A nanobody against an RNA-binding S4 domain-containing protein

The starting design was a 121-residue nanobody modelled with its CDR2 and CDR3 loops against an RNA-binding S4 domain-containing protein. All structures and binding effects described here were computed rather than measured.

Target sequence: MSTRIDAWVWSVRLFKTRSAAAEACRAGHVKLNDATVKPAQAVSVGDTVRAWVNHREYVYEVTALVSKRVGAPVARQCYIDHSPPPPSKELLSSIPQRDRGAGRPTKKERRETDRLRGRA

Starting design: QVQLQESGGGLVQPGGSLRLSCAASGRNLSKYARSWFRQAPGKEREFVAVAVSSRKPPFYADSVQGRFTVSRDDAKNTVYLQMNSLKPEDTAVYYCAISQYLIDSENVDYWGQGTQVTVSA

Numbering runs sequentially along each chain, not by an antibody scheme. In CDR2, R55 formed a salt bridge with target E61, V52 and K56 rested on target T63, and F59 covered target P73, V74 and Q77. In CDR3, Q100 and L102 made backbone hydrogen bonds with target L65, I103 touched target V74, and Y101 and D104 hydrogen-bonded to target T3 and S67, respectively. Each variant was compared with its parent sequence, the best design up to that point.

The variant with F to Y at position 59 and D to N at position 104 looked like a worse binder than the parent sequence in the predictions. It added a hydroxyl to the ring facing the target helix and removed the charge from the partner of target S67. No reliable pose emerged, and the two effects could not be separated.

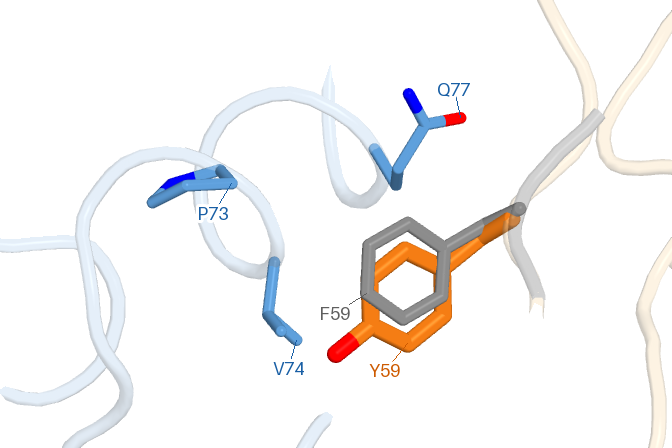
F to Y at position 59 near target P73, V74 and Q77, overlaid on the earlier pose, with the old side chain gray, the new one orange and target residues blue. The close-ups each come from a single predicted structure, whose polar contacts are dashed; the text counts only contacts that most of the models share.

The predicted outcome of K to Q at position 56 with N to K at position 107 was a large improvement. Like the lysine, Q56 lay against target T63 and I80, but it added a hydrogen bond to T63 and bonded to the target backbone at Q77 and Y79 instead of R76 and Y79. An amide both donates and accepts hydrogen bonds, which may suit this site. Position 107 in CDR3 only grazed the target before and after, though its contribution was not isolated. Both substitutions were carried forward.

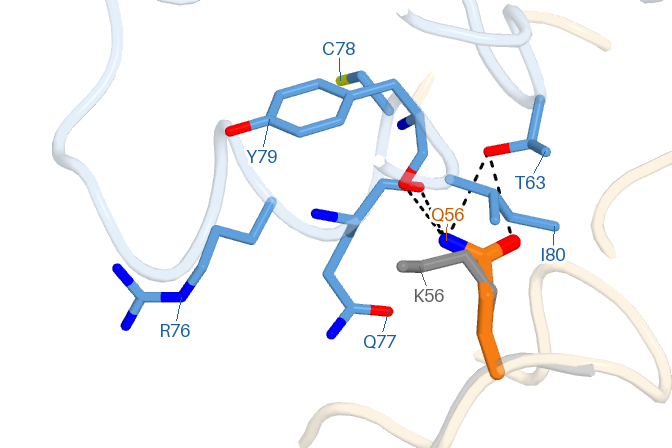
K to Q at position 56, with target T63, R76, Q77, Y79 and I80.

Combining Y to G at position 101 with I to F at position 103 greatly weakened predicted binding. Glycine removed the ring that had lain on target L65 and V66, while phenylalanine added bulk where isoleucine had met target V74. Lost packing, a looser CDR3 or crowding could explain this, but the pose was too uncertain to tell.

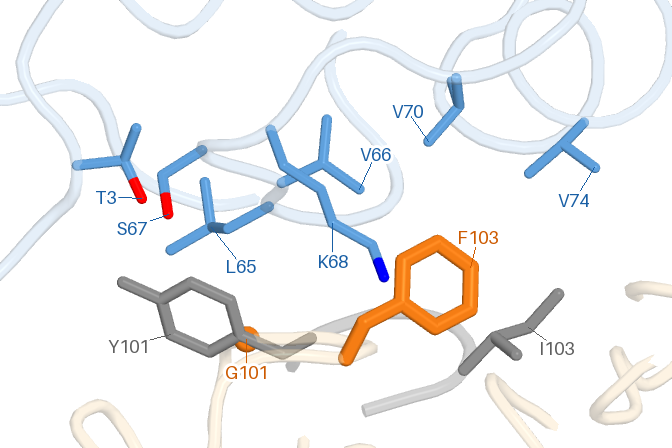
Y to G at position 101 and I to F at position 103, with target T3, L65, V66 and V74.

After K to I at position 31 and F to L at position 59, modelled binding remained comparable. In CDR1, I31 settled against target V45, which the lysine had only brushed, and binder Q100 gained a hydrogen bond to that residue's backbone. L59 kept only target Q77, while binder L102 and I103 lost target C78 and V74, respectively. Gains and losses may have cancelled, and the parent sequence was kept.

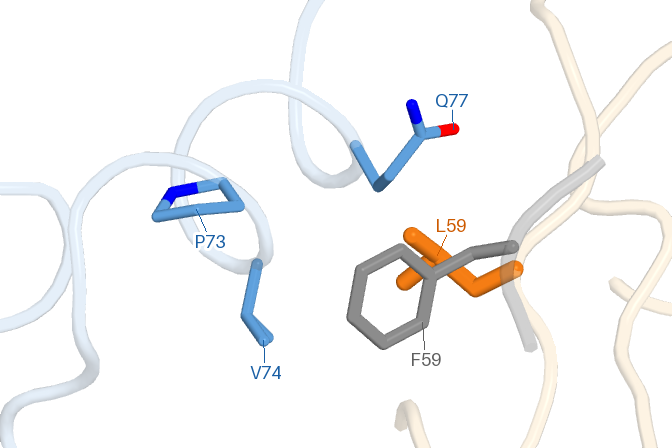
F to L at position 59, with target P73, V74 and Q77.

Binding was computed for Y to S at position 101 with K to N at position 107, which hurt it badly. The variant could not be placed reliably. Serine retained a hydroxyl but was probably too short to replace tyrosine against target T3, L65 and V66, although the reversion at 107 may also have mattered.

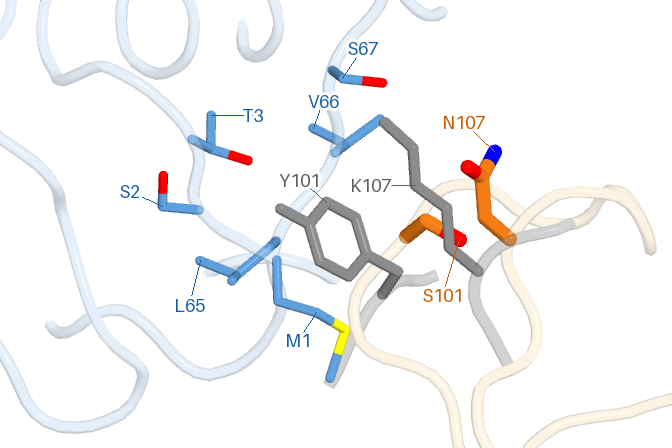
Y to S at position 101 and K to N at position 107, overlaid on the earlier pose near target M1, T3, L65, V66 and S67.

L to I at position 102, when placed in the parent sequence, shifted predicted binding very favorably. This CDR3 residue kept its backbone hydrogen bond with target L65 and its contact with C78, while trading target V74 and Q77 for A64 and V66. Isoleucine branches closer to the backbone, which may fit this hydrophobic patch better and steady the extended backbone pairing. The substitution was carried forward.

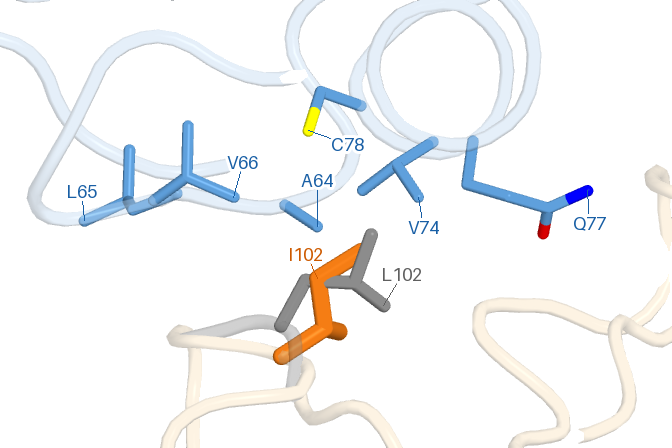
L to I at position 102, with target A64, L65, V66, V74, Q77 and C78.

The variant with F to Q at position 59 was predicted to be a far worse binder than the parent sequence. It had no dependable pose. Since leucine had been tolerated, the likely problem was a polar amide facing the nonpolar surfaces of target P73 and V74.

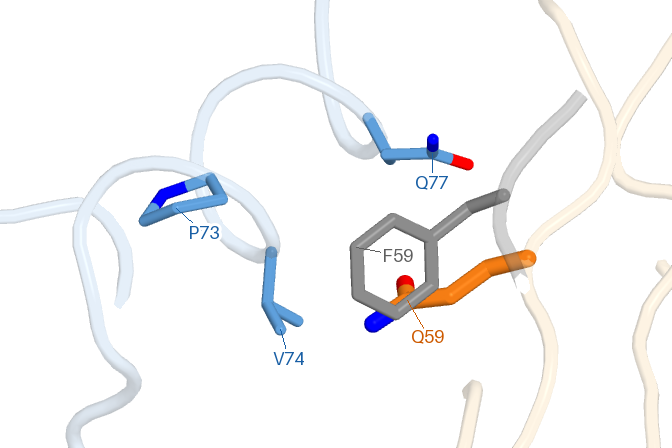
F to Q at position 59, with target P73, V74 and Q77.

For R to P at position 55 with Y to W at position 101, the computed outcome was a large loss. Proline could not form the salt bridge with target E61 and would constrain CDR2, while tryptophan enlarged the ring beside target L65 and V66. With no trustworthy pose, neither could be singled out.

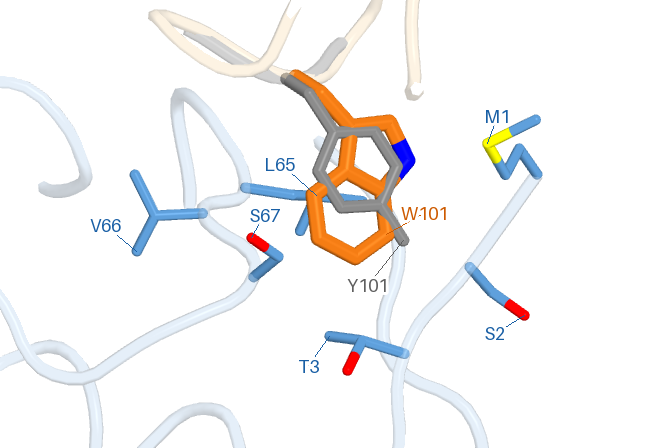
Y to W at position 101, with target T3, L65, V66 and S67.

Pairing P to I at position 57 with I to Y at position 102 sharply weakened modelled binding. The backbone of binder P57 had hydrogen-bonded to target Q77, and replacing the proline may have loosened CDR2. Tyrosine may also have been too large for the space by target A64, V66 and C78. The new contacts were unresolved.

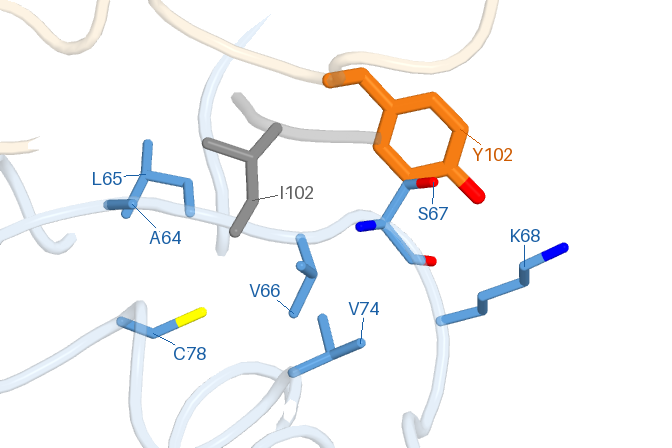
I to Y at position 102, overlaid on the earlier pose near target A64, L65, V66 and C78.

After I to M at position 102, predicted binding deteriorated severely. No convincing pose was found. Methionine is hydrophobic but longer, unbranched and more flexible, so the patch around target V66 and C78 appeared to select for shape as well as nonpolar character.

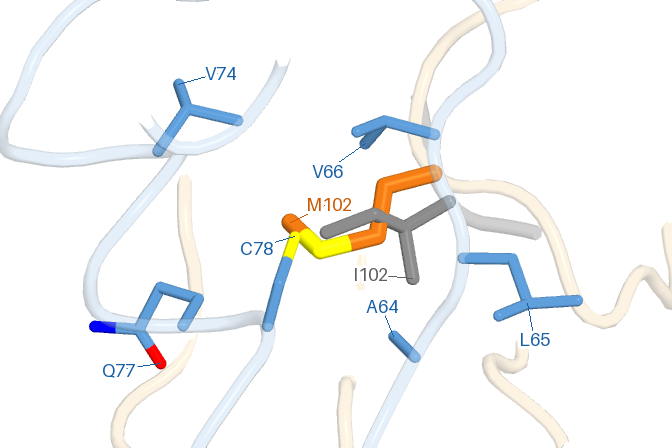
I to M at position 102, with target A64, V66, V74 and C78.

Binding was modelled for A to L at position 33 with Y to F at position 101, which helped it. In CDR1, L33 reached target A64, where alanine had made no lasting contact. F101 gave up hydrogen bonding to target T3 and contact with S67, but kept L65 and V66 and added M1 and S2. Binder I102 gained target V74, while binder D104 lost its hydrogen bond to target S67. Added packing plausibly outweighed the polar losses, and both substitutions were carried forward without either being tested alone.

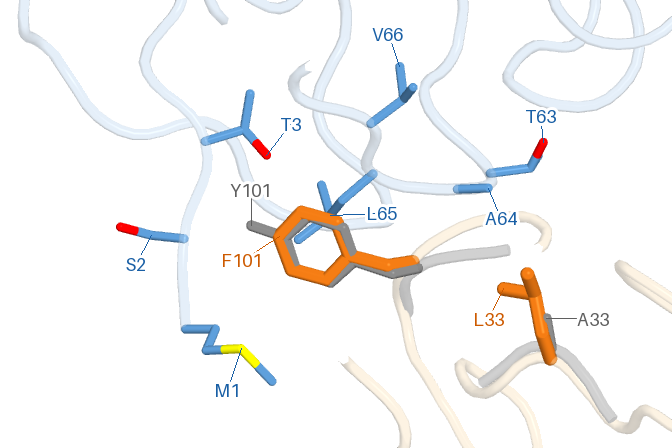
Y to F at position 101 and A to L at position 33, with target M1, S2, T3, A64, L65 and V66.

I to N at position 102, introduced into this new parent sequence, shifted expected binding very unfavorably. The pose became uncertain. Asparagine is near isoleucine in size, but burying its amide against target V66, V74 and C78 would probably cost hydrogen bonds to water without replacing them.

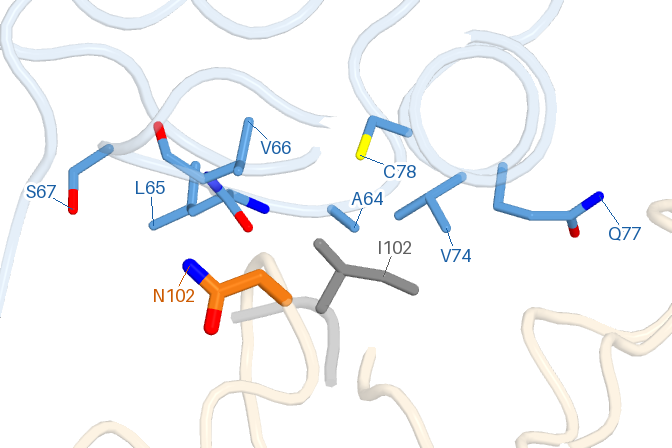
I to N at position 102, overlaid on the earlier pose near target L65, V66, V74 and C78.

The variant with Q to A at position 56 looked, as modelled, like a far worse binder than the parent sequence. Glutamine had hydrogen-bonded to target T63 and the backbone of Q77 and Y79, and had leaned on I80. Alanine held no steady contact, which suggested that this side chain was a major anchor.

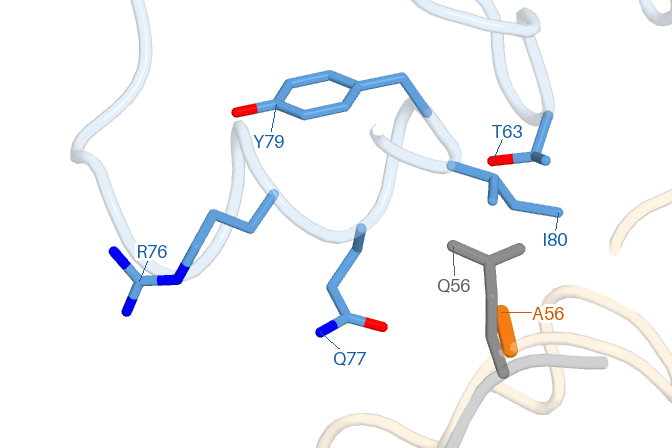
Q to A at position 56, with target T63, Q77, Y79 and I80.

The predicted result of Q to A at position 56 with F to A at position 101 was a large loss. The pair removed both the CDR2 amide and the ring covering target M1, S2, L65 and V66, leaving no credible pose. Because A56 alone had been so damaging, this said little about position 101.

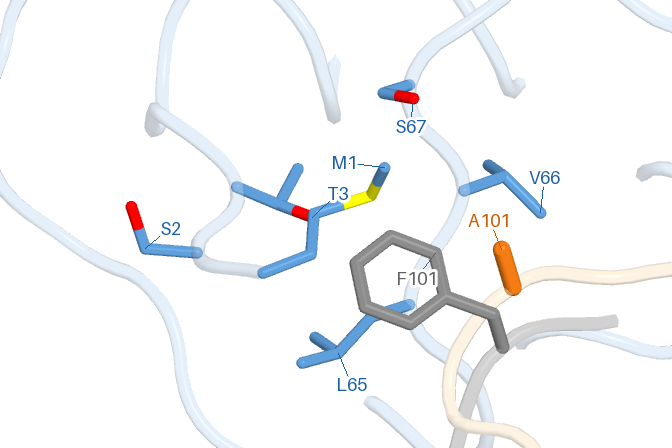
F to A at position 101, with target M1, S2, L65 and V66.

F to L at position 59, made alone, had no appreciable effect on predicted binding. Leucine lost target P73 but kept V74 and Q77, and binder P57 gained packing against target Q77. An aromatic ring therefore seemed dispensable if the side chain stayed hydrophobic. The parent sequence kept F59.

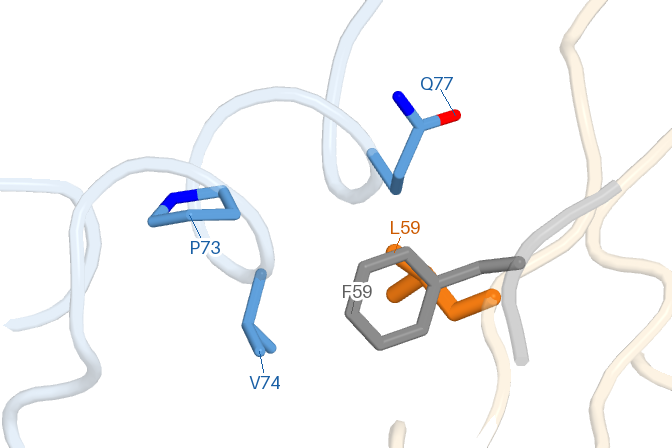
F to L at position 59, beside target P73, V74 and Q77.

Following L to F at position 33 and I to T at position 103, computed binding deteriorated greatly. Phenylalanine may have crowded target A64, where leucine had fitted, and threonine offered less nonpolar surface to target V74. The variant was not placed firmly enough to check either idea.

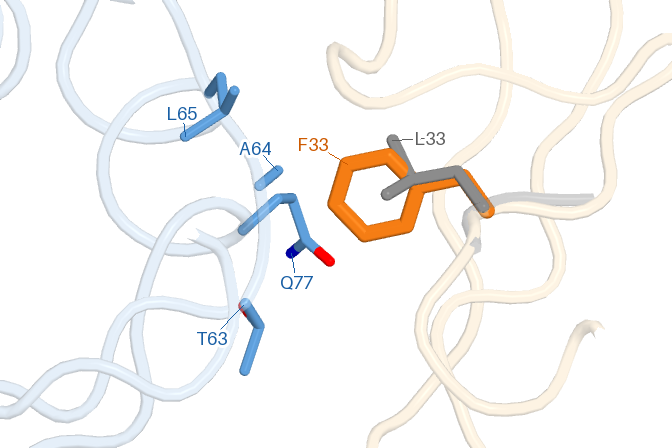
L to F at position 33, overlaid on the earlier pose near target T63, A64, L65 and Q77.

Binding was predicted for R to Y at position 55 with I to S at position 102, which hurt it severely. Tyrosine lacked the charge that had paired with target E61, and serine was small and polar where isoleucine had met target V66, V74 and C78. Either could have been responsible, and no reliable pose was obtained.

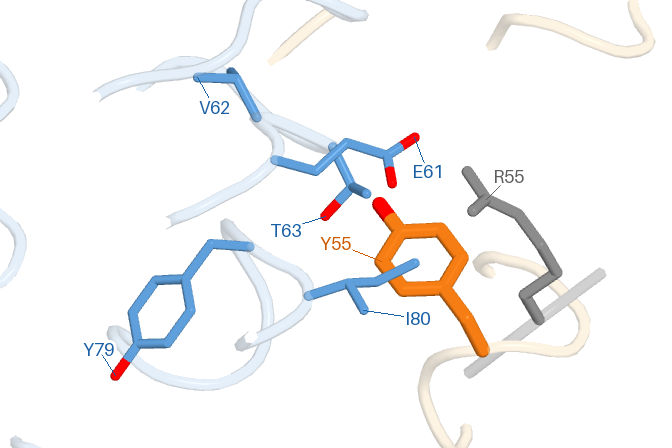
R to Y at position 55, overlaid on the earlier pose near target E61, T63 and I80.

Q to K at position 56 and F to W at position 101, when placed in the parent sequence, shifted modelled binding unfavorably. K56 lost the hydrogen bond to target T63 and bonded to the target backbone at R76 and Y79. W101 kept the phenylalanine's contacts and added target T3 and S67, and binder V52 gained target Q77. Broader contact thus brought no net benefit. Loss of the amide would fit the other results at 56, but a cost from tryptophan could not be excluded.

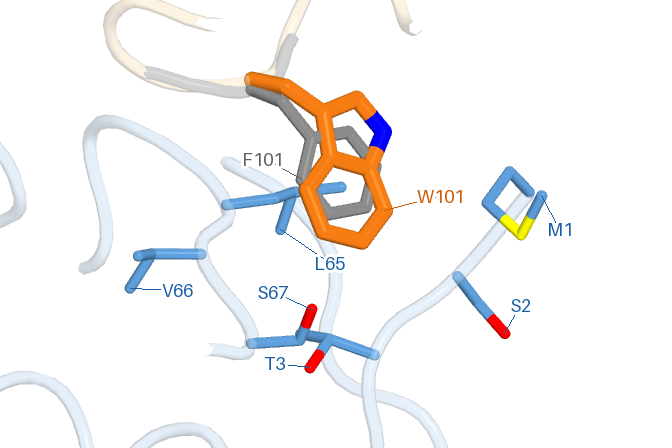
F to W at position 101, with target M1, S2, T3, L65, V66 and S67.

The best design overall carried A to L at position 33, K to Q at position 56, Y to F at position 101, L to I at position 102 and N to K at position 107. It was predicted to bind far better than the starting design, with a confidently modelled interface.

Final design: QVQLQESGGGLVQPGGSLRLSCAASGRNLSKYLRSWFRQAPGKEREFVAVAVSSRQPPFYADSVQGRFTVSRDDAKNTVYLQMNSLKPEDTAVYYCAISQFIIDSEKVDYWGQGTQVTVSA

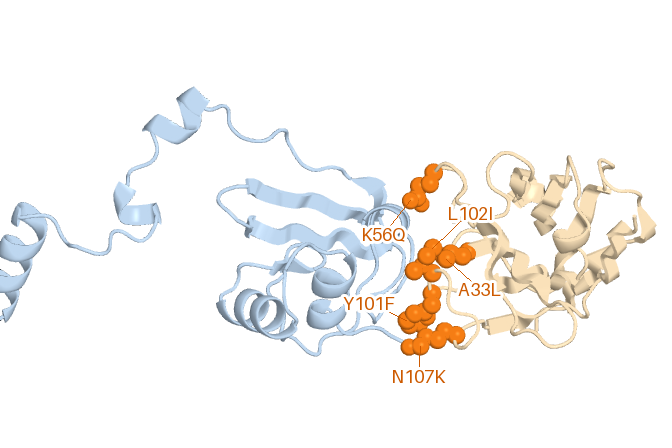
The whole final complex, with the target pale blue, the binder pale orange and side chains that differ from the start as orange spheres.

The predictions favored a binder whose Q100 and I102 paired their backbones with target L65, surrounded by closely fitted hydrophobic side chains. At binder position 102, isoleucine against target V66, V74 and C78 did far better than leucine, methionine or asparagine. Binder F101 over the target's N terminus and L33 on target A64 were favored as a pair, and I103 added cover for target V74. In CDR2, the preferences were glutamine at 56 for target T63 and the nearby backbone, and phenylalanine or leucine at 59 against the target helix. Binder R55 paired with target E61, and K107 ended up touching target M1 and hydrogen-bonding to S67, but neither was tested alone.

The clearest things to avoid in the binder were a polar or long unbranched side chain at 102, alanine at 56 and a polar amide at 59. Small residues or tryptophan at 101, aromatics at 33 or 102, and replacements of R55, P57 or I103 were also disfavored, though only in paired substitutions, so their individual costs remained uncertain.